# Fitting a minibinder to an Aspergillus AA1-like protein

The binder covers a surface made of a short helix, neighbouring strands and their flanking loops, where hydrophobic side chains lie among charged ones. This surface belongs to the target, an AA1-like domain-containing protein from Aspergillus.

Target sequence: MHFTLLAIPFLALTASATSQFEREILKPRNWDLRLLTPRPSNCNPNVSNIDISVFHRSGLHGRNCSALDSSLYNTTTVGSISWKSPVTTYDLCVYEEGDCGGEPVEVVRGGWEVCYPFTGWKGWKVVVGGSEC

Starting minibinder, 82 residues: MEELRRLIEEDPRFYRAFEEVYEEFKPFLWDDEDAEERAWLILQRRADEAKAAGDEAIYRFYRELQNLPGVELKRLMREIFQ

Predicted structure:
Amino acid sequence: MHFTLLAIPFLALTASATSQFEREILKPRNWDLRLLTPRPSNCNPNVSNIDISVFHRSGLHGRNCSALDSSLYNTTTVGSISWKSPVTTYDLCVYEEGDCGGEPVEVVRGGWEVCYPFTGWKGWKVVVGGSEC
Amino acid sequence: MEELRRLIEEDPRFYRAFEEVYEEFKPFLWDDEDAEERAWLILQRRADEAKAAGDEAIYRFYRELQNLPGVELKRLMREIFQ
């Protein structure tokens, strides 16, 4: 009895830590950003993105300034974005320049925004829903 | 997702294509947001290479992987290779 109880806590701790690590890495993300080629008038959110996806990121938490680098992504072809953060809500702050300087040119509120116009911004942040950029 | 898994498990050509991505991505697999950016760029480069080589099937396969939520891509890699 004594030795069995000691072994059980050790094995349970090891299994629990491994399972928790996998759950953290594999958790559904709280926000999802996609940049897509069709303009809003030609955008259908219910069809495959296979040939129209230019950029895709997601996350659990807020995200500091990130540049939308046109040397890495084909951003001149982007006509629309998809911003999804419907449960644990985050907002998308977008900026004219990649260093996120100055005021955001737009804030896309958390929820379910599809076929949303892309205006050519180059910097972006993710903040807790309702927070200031 | 089930269709992509079936292709990988049943067709050695798609298995190798996915394995090559996995081997290049593996150092970053369990990183947070950097992993997702790296996976996208790896898949884009390989998709472009496949298209330039005229391999439409492999091109579309890599583009389908890019359309997955990053967590689903990581889950698939774990289930196939780990």

All structures and binding effects here are predictions, not measurements. Each candidate is made from the template, the best design so far, and compared with it. Target residues are labelled as such; all others are the binder's.

## Helices 3 and 4 against the target's strands and loops

Problem: In helix 4, R60 rests on target I50 and forms a salt bridge with target D51. Does R60D favour or disfavour complex formation?

Solution: Formation is predicted to be disfavoured, and the template stays. No reliable pose emerges, but an aspartate would probably repel target D51.

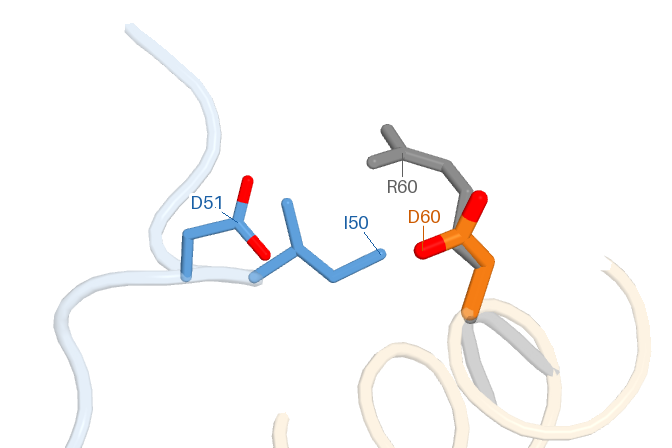
R60D overlaid on the template's pose, with the old side chain gray, the new one orange, and target I50 and D51 blue. Here and below, any dashes link polar atoms that lie close in one sampled model; the description keeps to bonds found in a majority of the models.

Problem: E33 grazes target G62 and R63, R60 pairs with target D51, and binder R63 hydrogen-bonds to the backbone of target I50 and S53. Do E33D, R60Y and R63I give better affinity than the template has?

Solution: No, predicted affinity is poorer, and the pose is uncertain. Losing both arginines' polar contacts may explain it, though the substitutions cannot be separated.

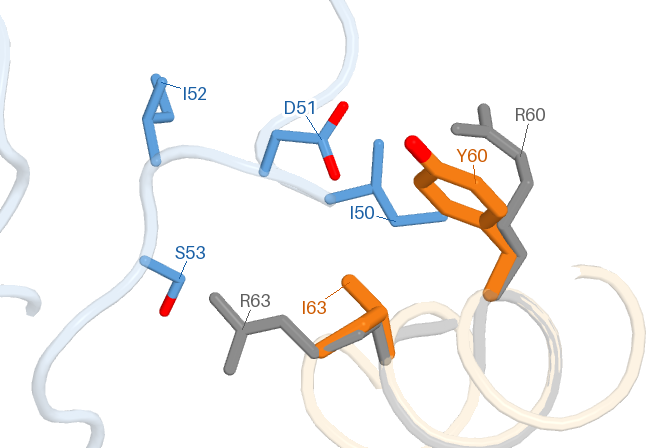
R63I and R60Y overlaid near target I50, D51 and S53.

Problem: E37 forms a salt bridge with target R57, E64 lies against target I50, and P69 skims target R34 and H56. Would a candidate with E37I, E64S and P69E outcompete the template?

Solution: No, it is expected to lose. Its placement is unresolved; the missing salt bridge is one possible cause.

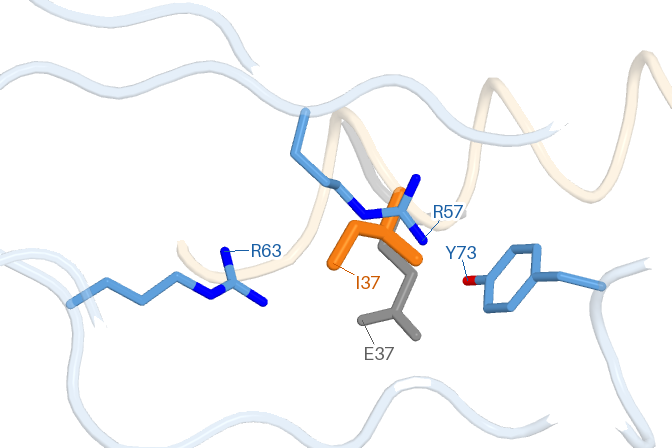
E37I overlaid near target R57, R63 and Y73.

Problem: E36, in helix 3, hydrogen-bonds to the backbone and side chain of target S58, while R60 and E64 meet target I50. Do E36T, R60Q and E64L strengthen or weaken the complex?

Solution: They weaken the modelled complex, leaving no dependable pose. Threonine may be too short for those bonds, and glutamine lacks the charge to pair with target D51.

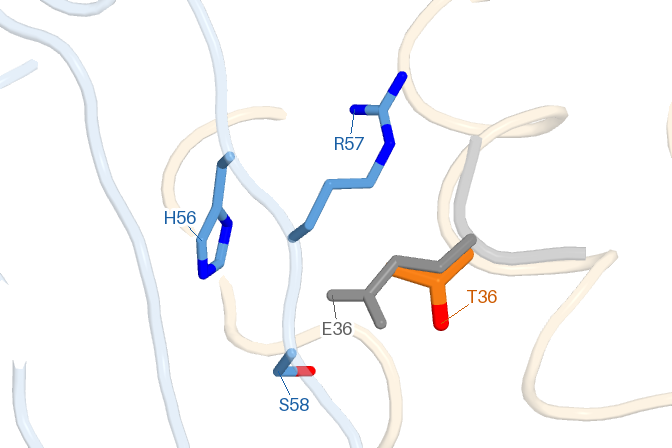
E36T overlaid near target H56, R57 and S58.

Problem: Q66, in helix 4, only brushes target H56. How would you describe the impact of Q66E on binding?

Solution: Negative, by prediction, with no settled pose. So faint a contact does not explain the loss.

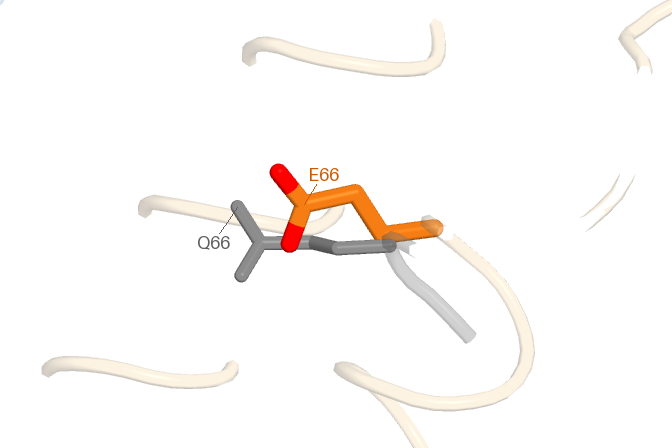
Q66E, with no target residue close enough to draw.

Problem: Could Q66L, placing a hydrophobic side chain at that same marginal contact, boost binding?

Solution: No, it likely reduces computed binding, and the pose is again unclear. Since both an acid and a hydrophobe lose, this position may prefer a neutral polar group.

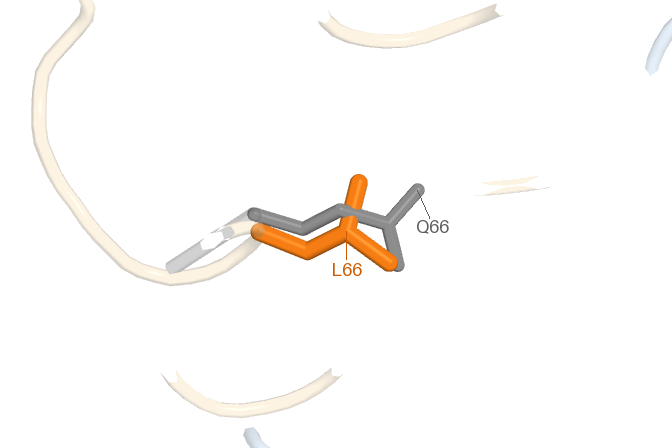
Q66L overlaid on the template's pose, with no target residue in drawing range.

## Helices 2 and 5

Problem: A17 and F25, in helix 2, make no lasting target contact, while R78, in helix 5, leans on target E22. Do A17P, F25M and R78E favour complex formation?

Solution: They are predicted to disfavour it, and no clear pose results. Proline could disrupt helix 2, or the glutamate could repel target E22.

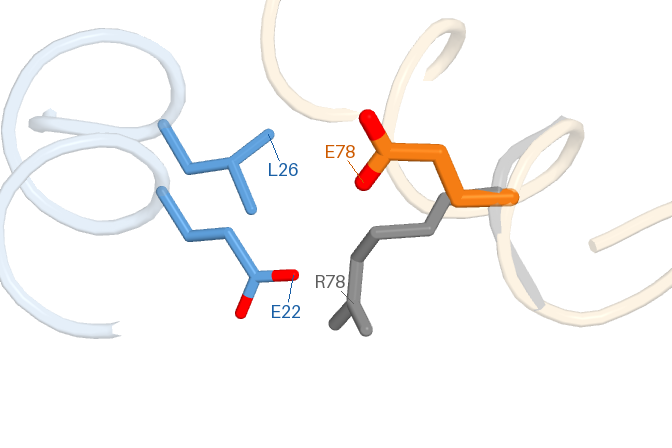
R78E overlaid near target E22 and L26.

## Around the target's central strand

Problem: W40, in helix 3, spreads across target S53, V54, F55, H56 and Y73. Does W40Q improve affinity?

Solution: No, computed affinity is poorer, with no trustworthy pose. Glutamine presumably cannot cover the surface that the broad indole ring does.

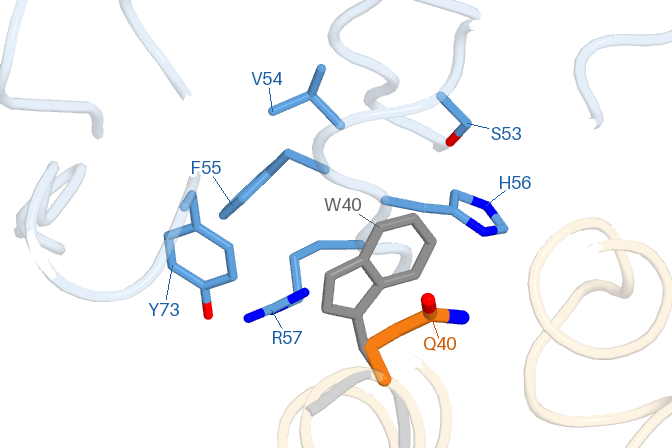
W40Q overlaid near target S53 to R57 and Y73.

Problem: E37 lies along target R57 and pairs with its charge. Would the E37Y candidate outcompete the template?

Solution: No, the prediction has it losing, with its position in doubt. Like isoleucine earlier, tyrosine removes a negative charge that probably helps here.

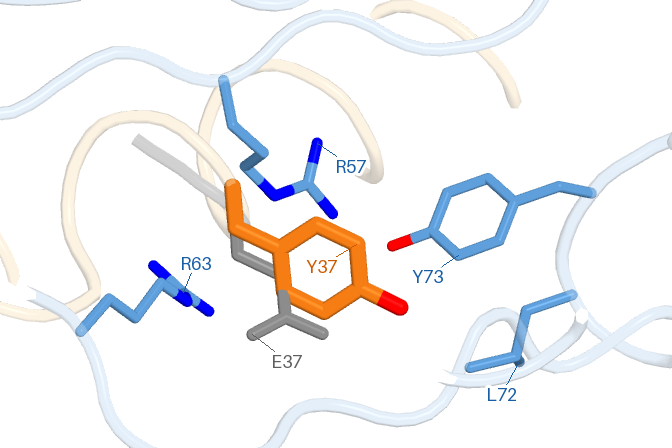
E37Y overlaid near target R57, R63, L72 and Y73.

Problem: Binder R63 touches target I50 and bonds to the backbone of target I50 and S53. Does R63L strengthen or weaken the complex?

Solution: It weakens the predicted complex, whose geometry is uncertain. Leucine's side chain cannot donate hydrogen bonds, suggesting that hydrophobic contact alone is insufficient.

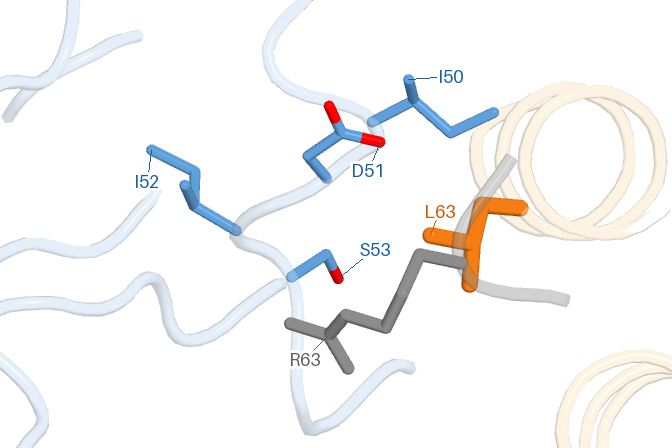
R63L beside target I50, D51, I52 and S53.

Problem: E36 bonds to target S58, L41 sits against target Y73, and binder R63 bonds to the target backbone. What impact do E36L, L41V and R63Y have on binding?

Solution: The expected impact is negative. Without a reliable pose, lost hydrogen bonds and valine's shorter reach both remain possible causes.

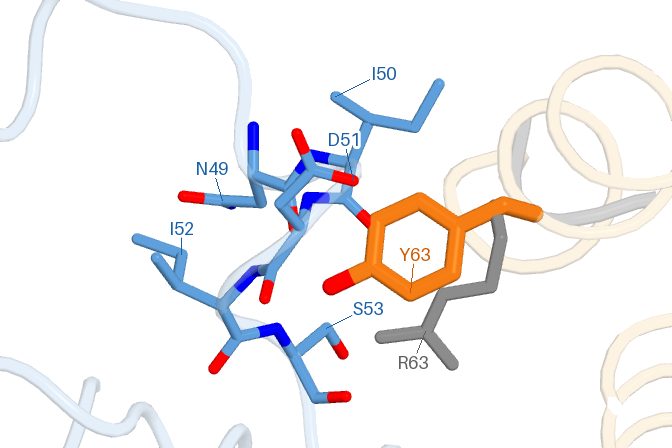
R63Y overlaid near target N49 to S53.

## The junction of helices 4 and 5, and the target's helix

Problem: The template is still the starting design. N67 touches target I50 and bonds through its backbone to target R34, G70 has no steady partner, and R78 meets target E22. Could N67D, G70T and R78I boost binding?

Solution: Yes, predicted binding rises greatly, and this candidate becomes the template. D67 keeps the earlier contacts, adds a salt bridge with target R34 and touches target N49. I78 settles on target L26, while T70 has no steady contact. Elsewhere, W30 and K74 reach target L26, and L41 reaches target L72. Charge pairing and hydrophobic burial plausibly both contribute, but this candidate cannot apportion the credit.

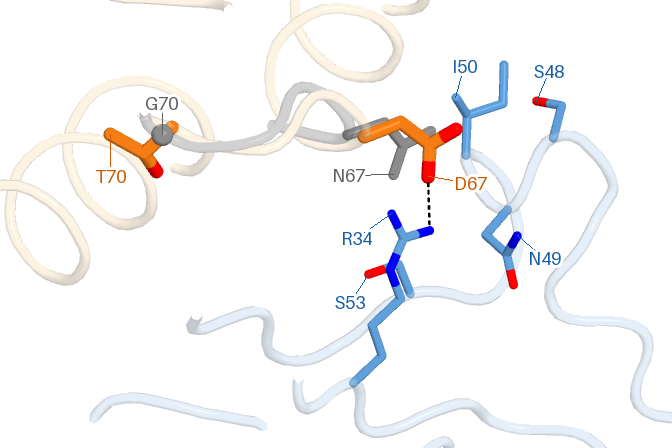
N67D and G70T with target R34, N49 and I50.

Problem: I78 now rests on target L26. Does I78V favour or disfavour complex formation?

Solution: Formation is disfavoured in the model, so isoleucine stays. V78 merely grazes target E22, and L41 loses target L72. Valine, one carbon smaller, seems too short to reach target L26.

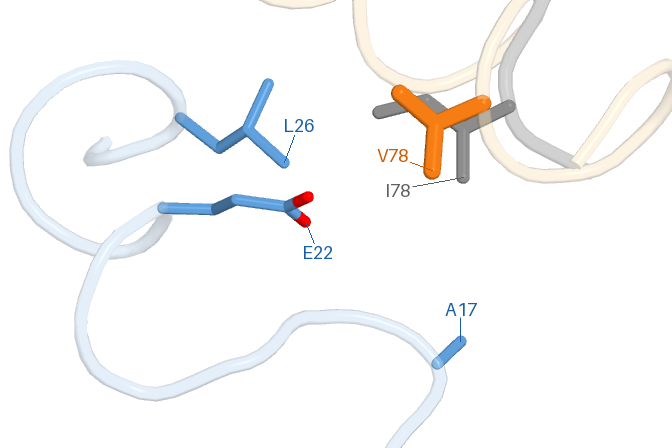
I78V with target A17, E22 and L26.

Problem: L68, in the loop after helix 4, lightly touches target H56. Does L68R give better affinity than the template has?

Solution: Yes, predicted affinity is better, and L68R joins the template. Arginine also only brushes target H56, but D67 gains a hydrogen bond to the backbone of target N49. The benefit may be indirect, through a shift in the loop.

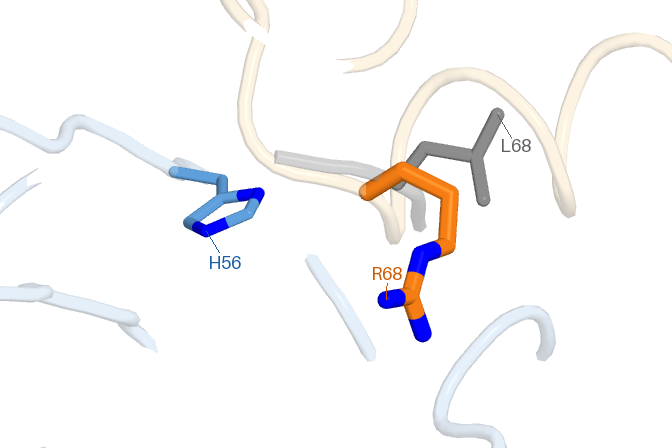
L68R beside target H56.

Problem: L29, in helix 2, makes glancing contact with target I25. Would the L29H candidate outcompete the template?

Solution: No, it is predicted to lose by a wide margin. H29 holds no steady contact, W30 leaves target E22 and L26, and binder D32 loses its salt bridge with target R29. Although I78 gains target E22, K74 sits near the like charge of target R29. Leucine may serve to position its neighbours.

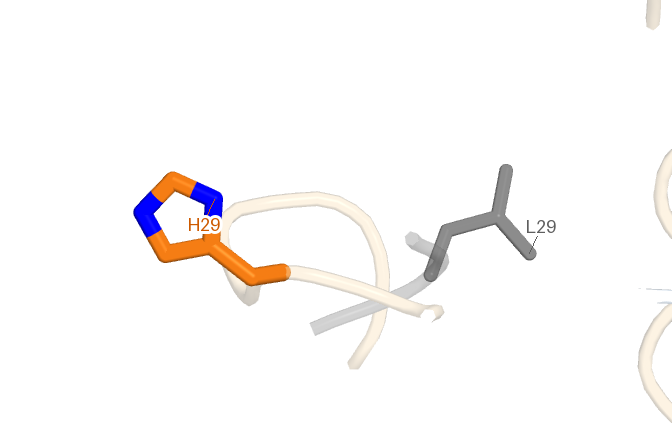
L29H, with the template laid onto the candidate's pose and no target residue near enough to draw.

## Polar contacts from target R34 to target S58

Problem: In this template, E37 hydrogen-bonds to target Y73, W40 covers the central strand, and D67 engages target R34 and N49. Do E37M, W40P and D67E strengthen or weaken the complex?

Solution: They greatly weaken the computed complex, and no credible pose remains. Proline removes the indole and may distort helix 3, though the other substitutions could share the blame.

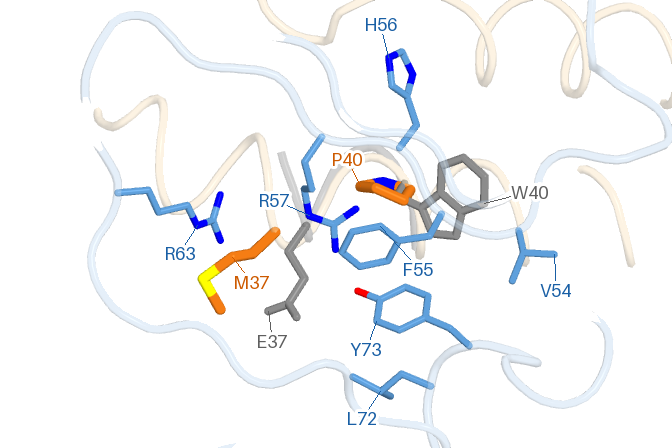
W40P and E37M overlaid near target V54 to R57 and Y73.

Problem: D67 forms a salt bridge with target R34 and a hydrogen bond to the backbone of target N49. How does D67L affect binding?

Solution: Negatively, according to the prediction. Leucine keeps the backbone bond to target R34 and lies against target I50, but loses the salt bridge and the bond to target N49. Those polar contacts appear to be worth more than the added packing.

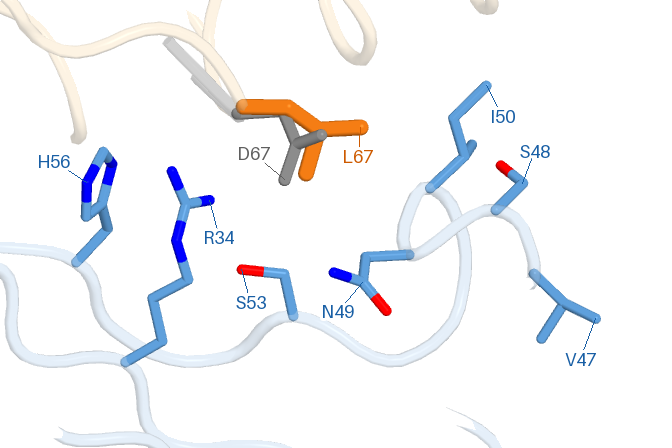
D67L with target R34, N49 and I50.

Problem: Loop residue P69 now just skims target D32, H56 and S58. Could P69Q boost binding?

Solution: Yes, the predicted boost is large, and P69Q enters the template. Q69 fits against target R29 and S58 and hydrogen-bonds to target D32. The R68 backbone gains a bond to target H56, while D67 trades its packing and backbone bond with target N49 for a bond to that side chain. Glutamine's polar reach and a less constrained loop probably both help.

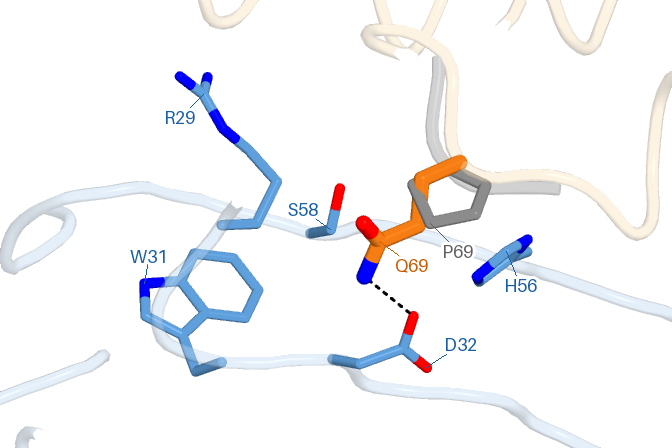
P69Q with target R29, D32, H56 and S58.

Problem: E36 lies against target R57 and hydrogen-bonds to target S58. Does E36L alone favour complex formation?

Solution: No, modelled formation is strongly disfavoured, and glutamate stays. L36 scarcely reaches target R57 and makes no bonds to target S58. E37 gains contact with target R57, but E33 leaves target R63 and R68 loses its bond to target H56. Consistent with the earlier candidates carrying threonine or leucine here, glutamate's hydrogen bonds seem to anchor helix 3.

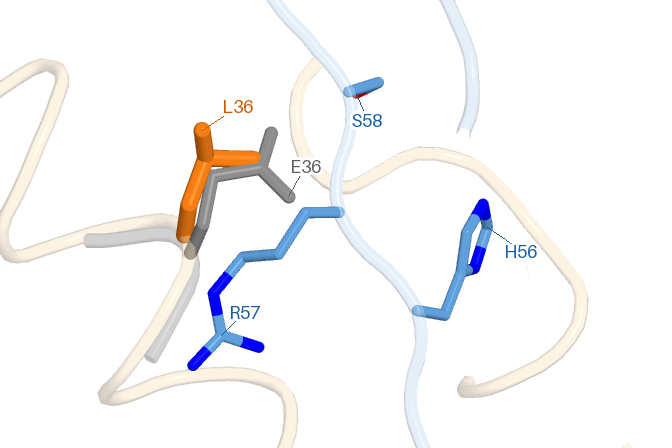
E36L with target H56, R57 and S58.

## The whole interface

The best design carries N67D, L68R, P69Q, G70T and R78I. It is predicted to bind far better than the starting design, with a confidently modelled interface.

Final sequence: MEELRRLIEEDPRFYRAFEEVYEEFKPFLWDDEDAEERAWLILQRRADEAKAAGDEAIYRFYRELQDRQTVELKRLMIEIFQ

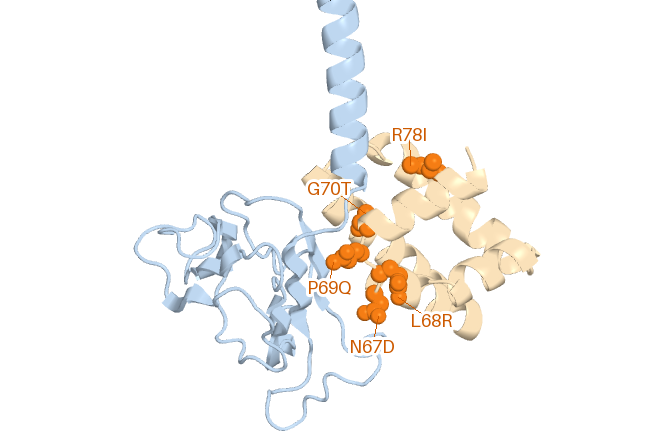
The final complex, with the target pale blue, the binder pale orange and the side chains that differ from the start as orange spheres.

Along the target's central strand, the predictions favour a broad aromatic at W40, flanked by glutamates: E36 for target S58, and E37 for target R57 or Y73. At the adjoining loop they favour arginines, with R60 pairing with target D51 and binder R63 bonding to the target backbone.

Where helices 4 and 5 meet, they favour polar side chains: an aspartate at 67 for target R34, and a glutamine at 69 for target D32. Q66 and R68 are also preferred, for less clear reasons. The hydrophobic patch at target I25 and L26 appears to suit W30 and I78, with L29 in support.

The predictions argue against exchanging these polar anchors for hydrophobes, placing acids opposite target acids, shrinking W40 or I78, and assuming that a residue with little target contact is free to change.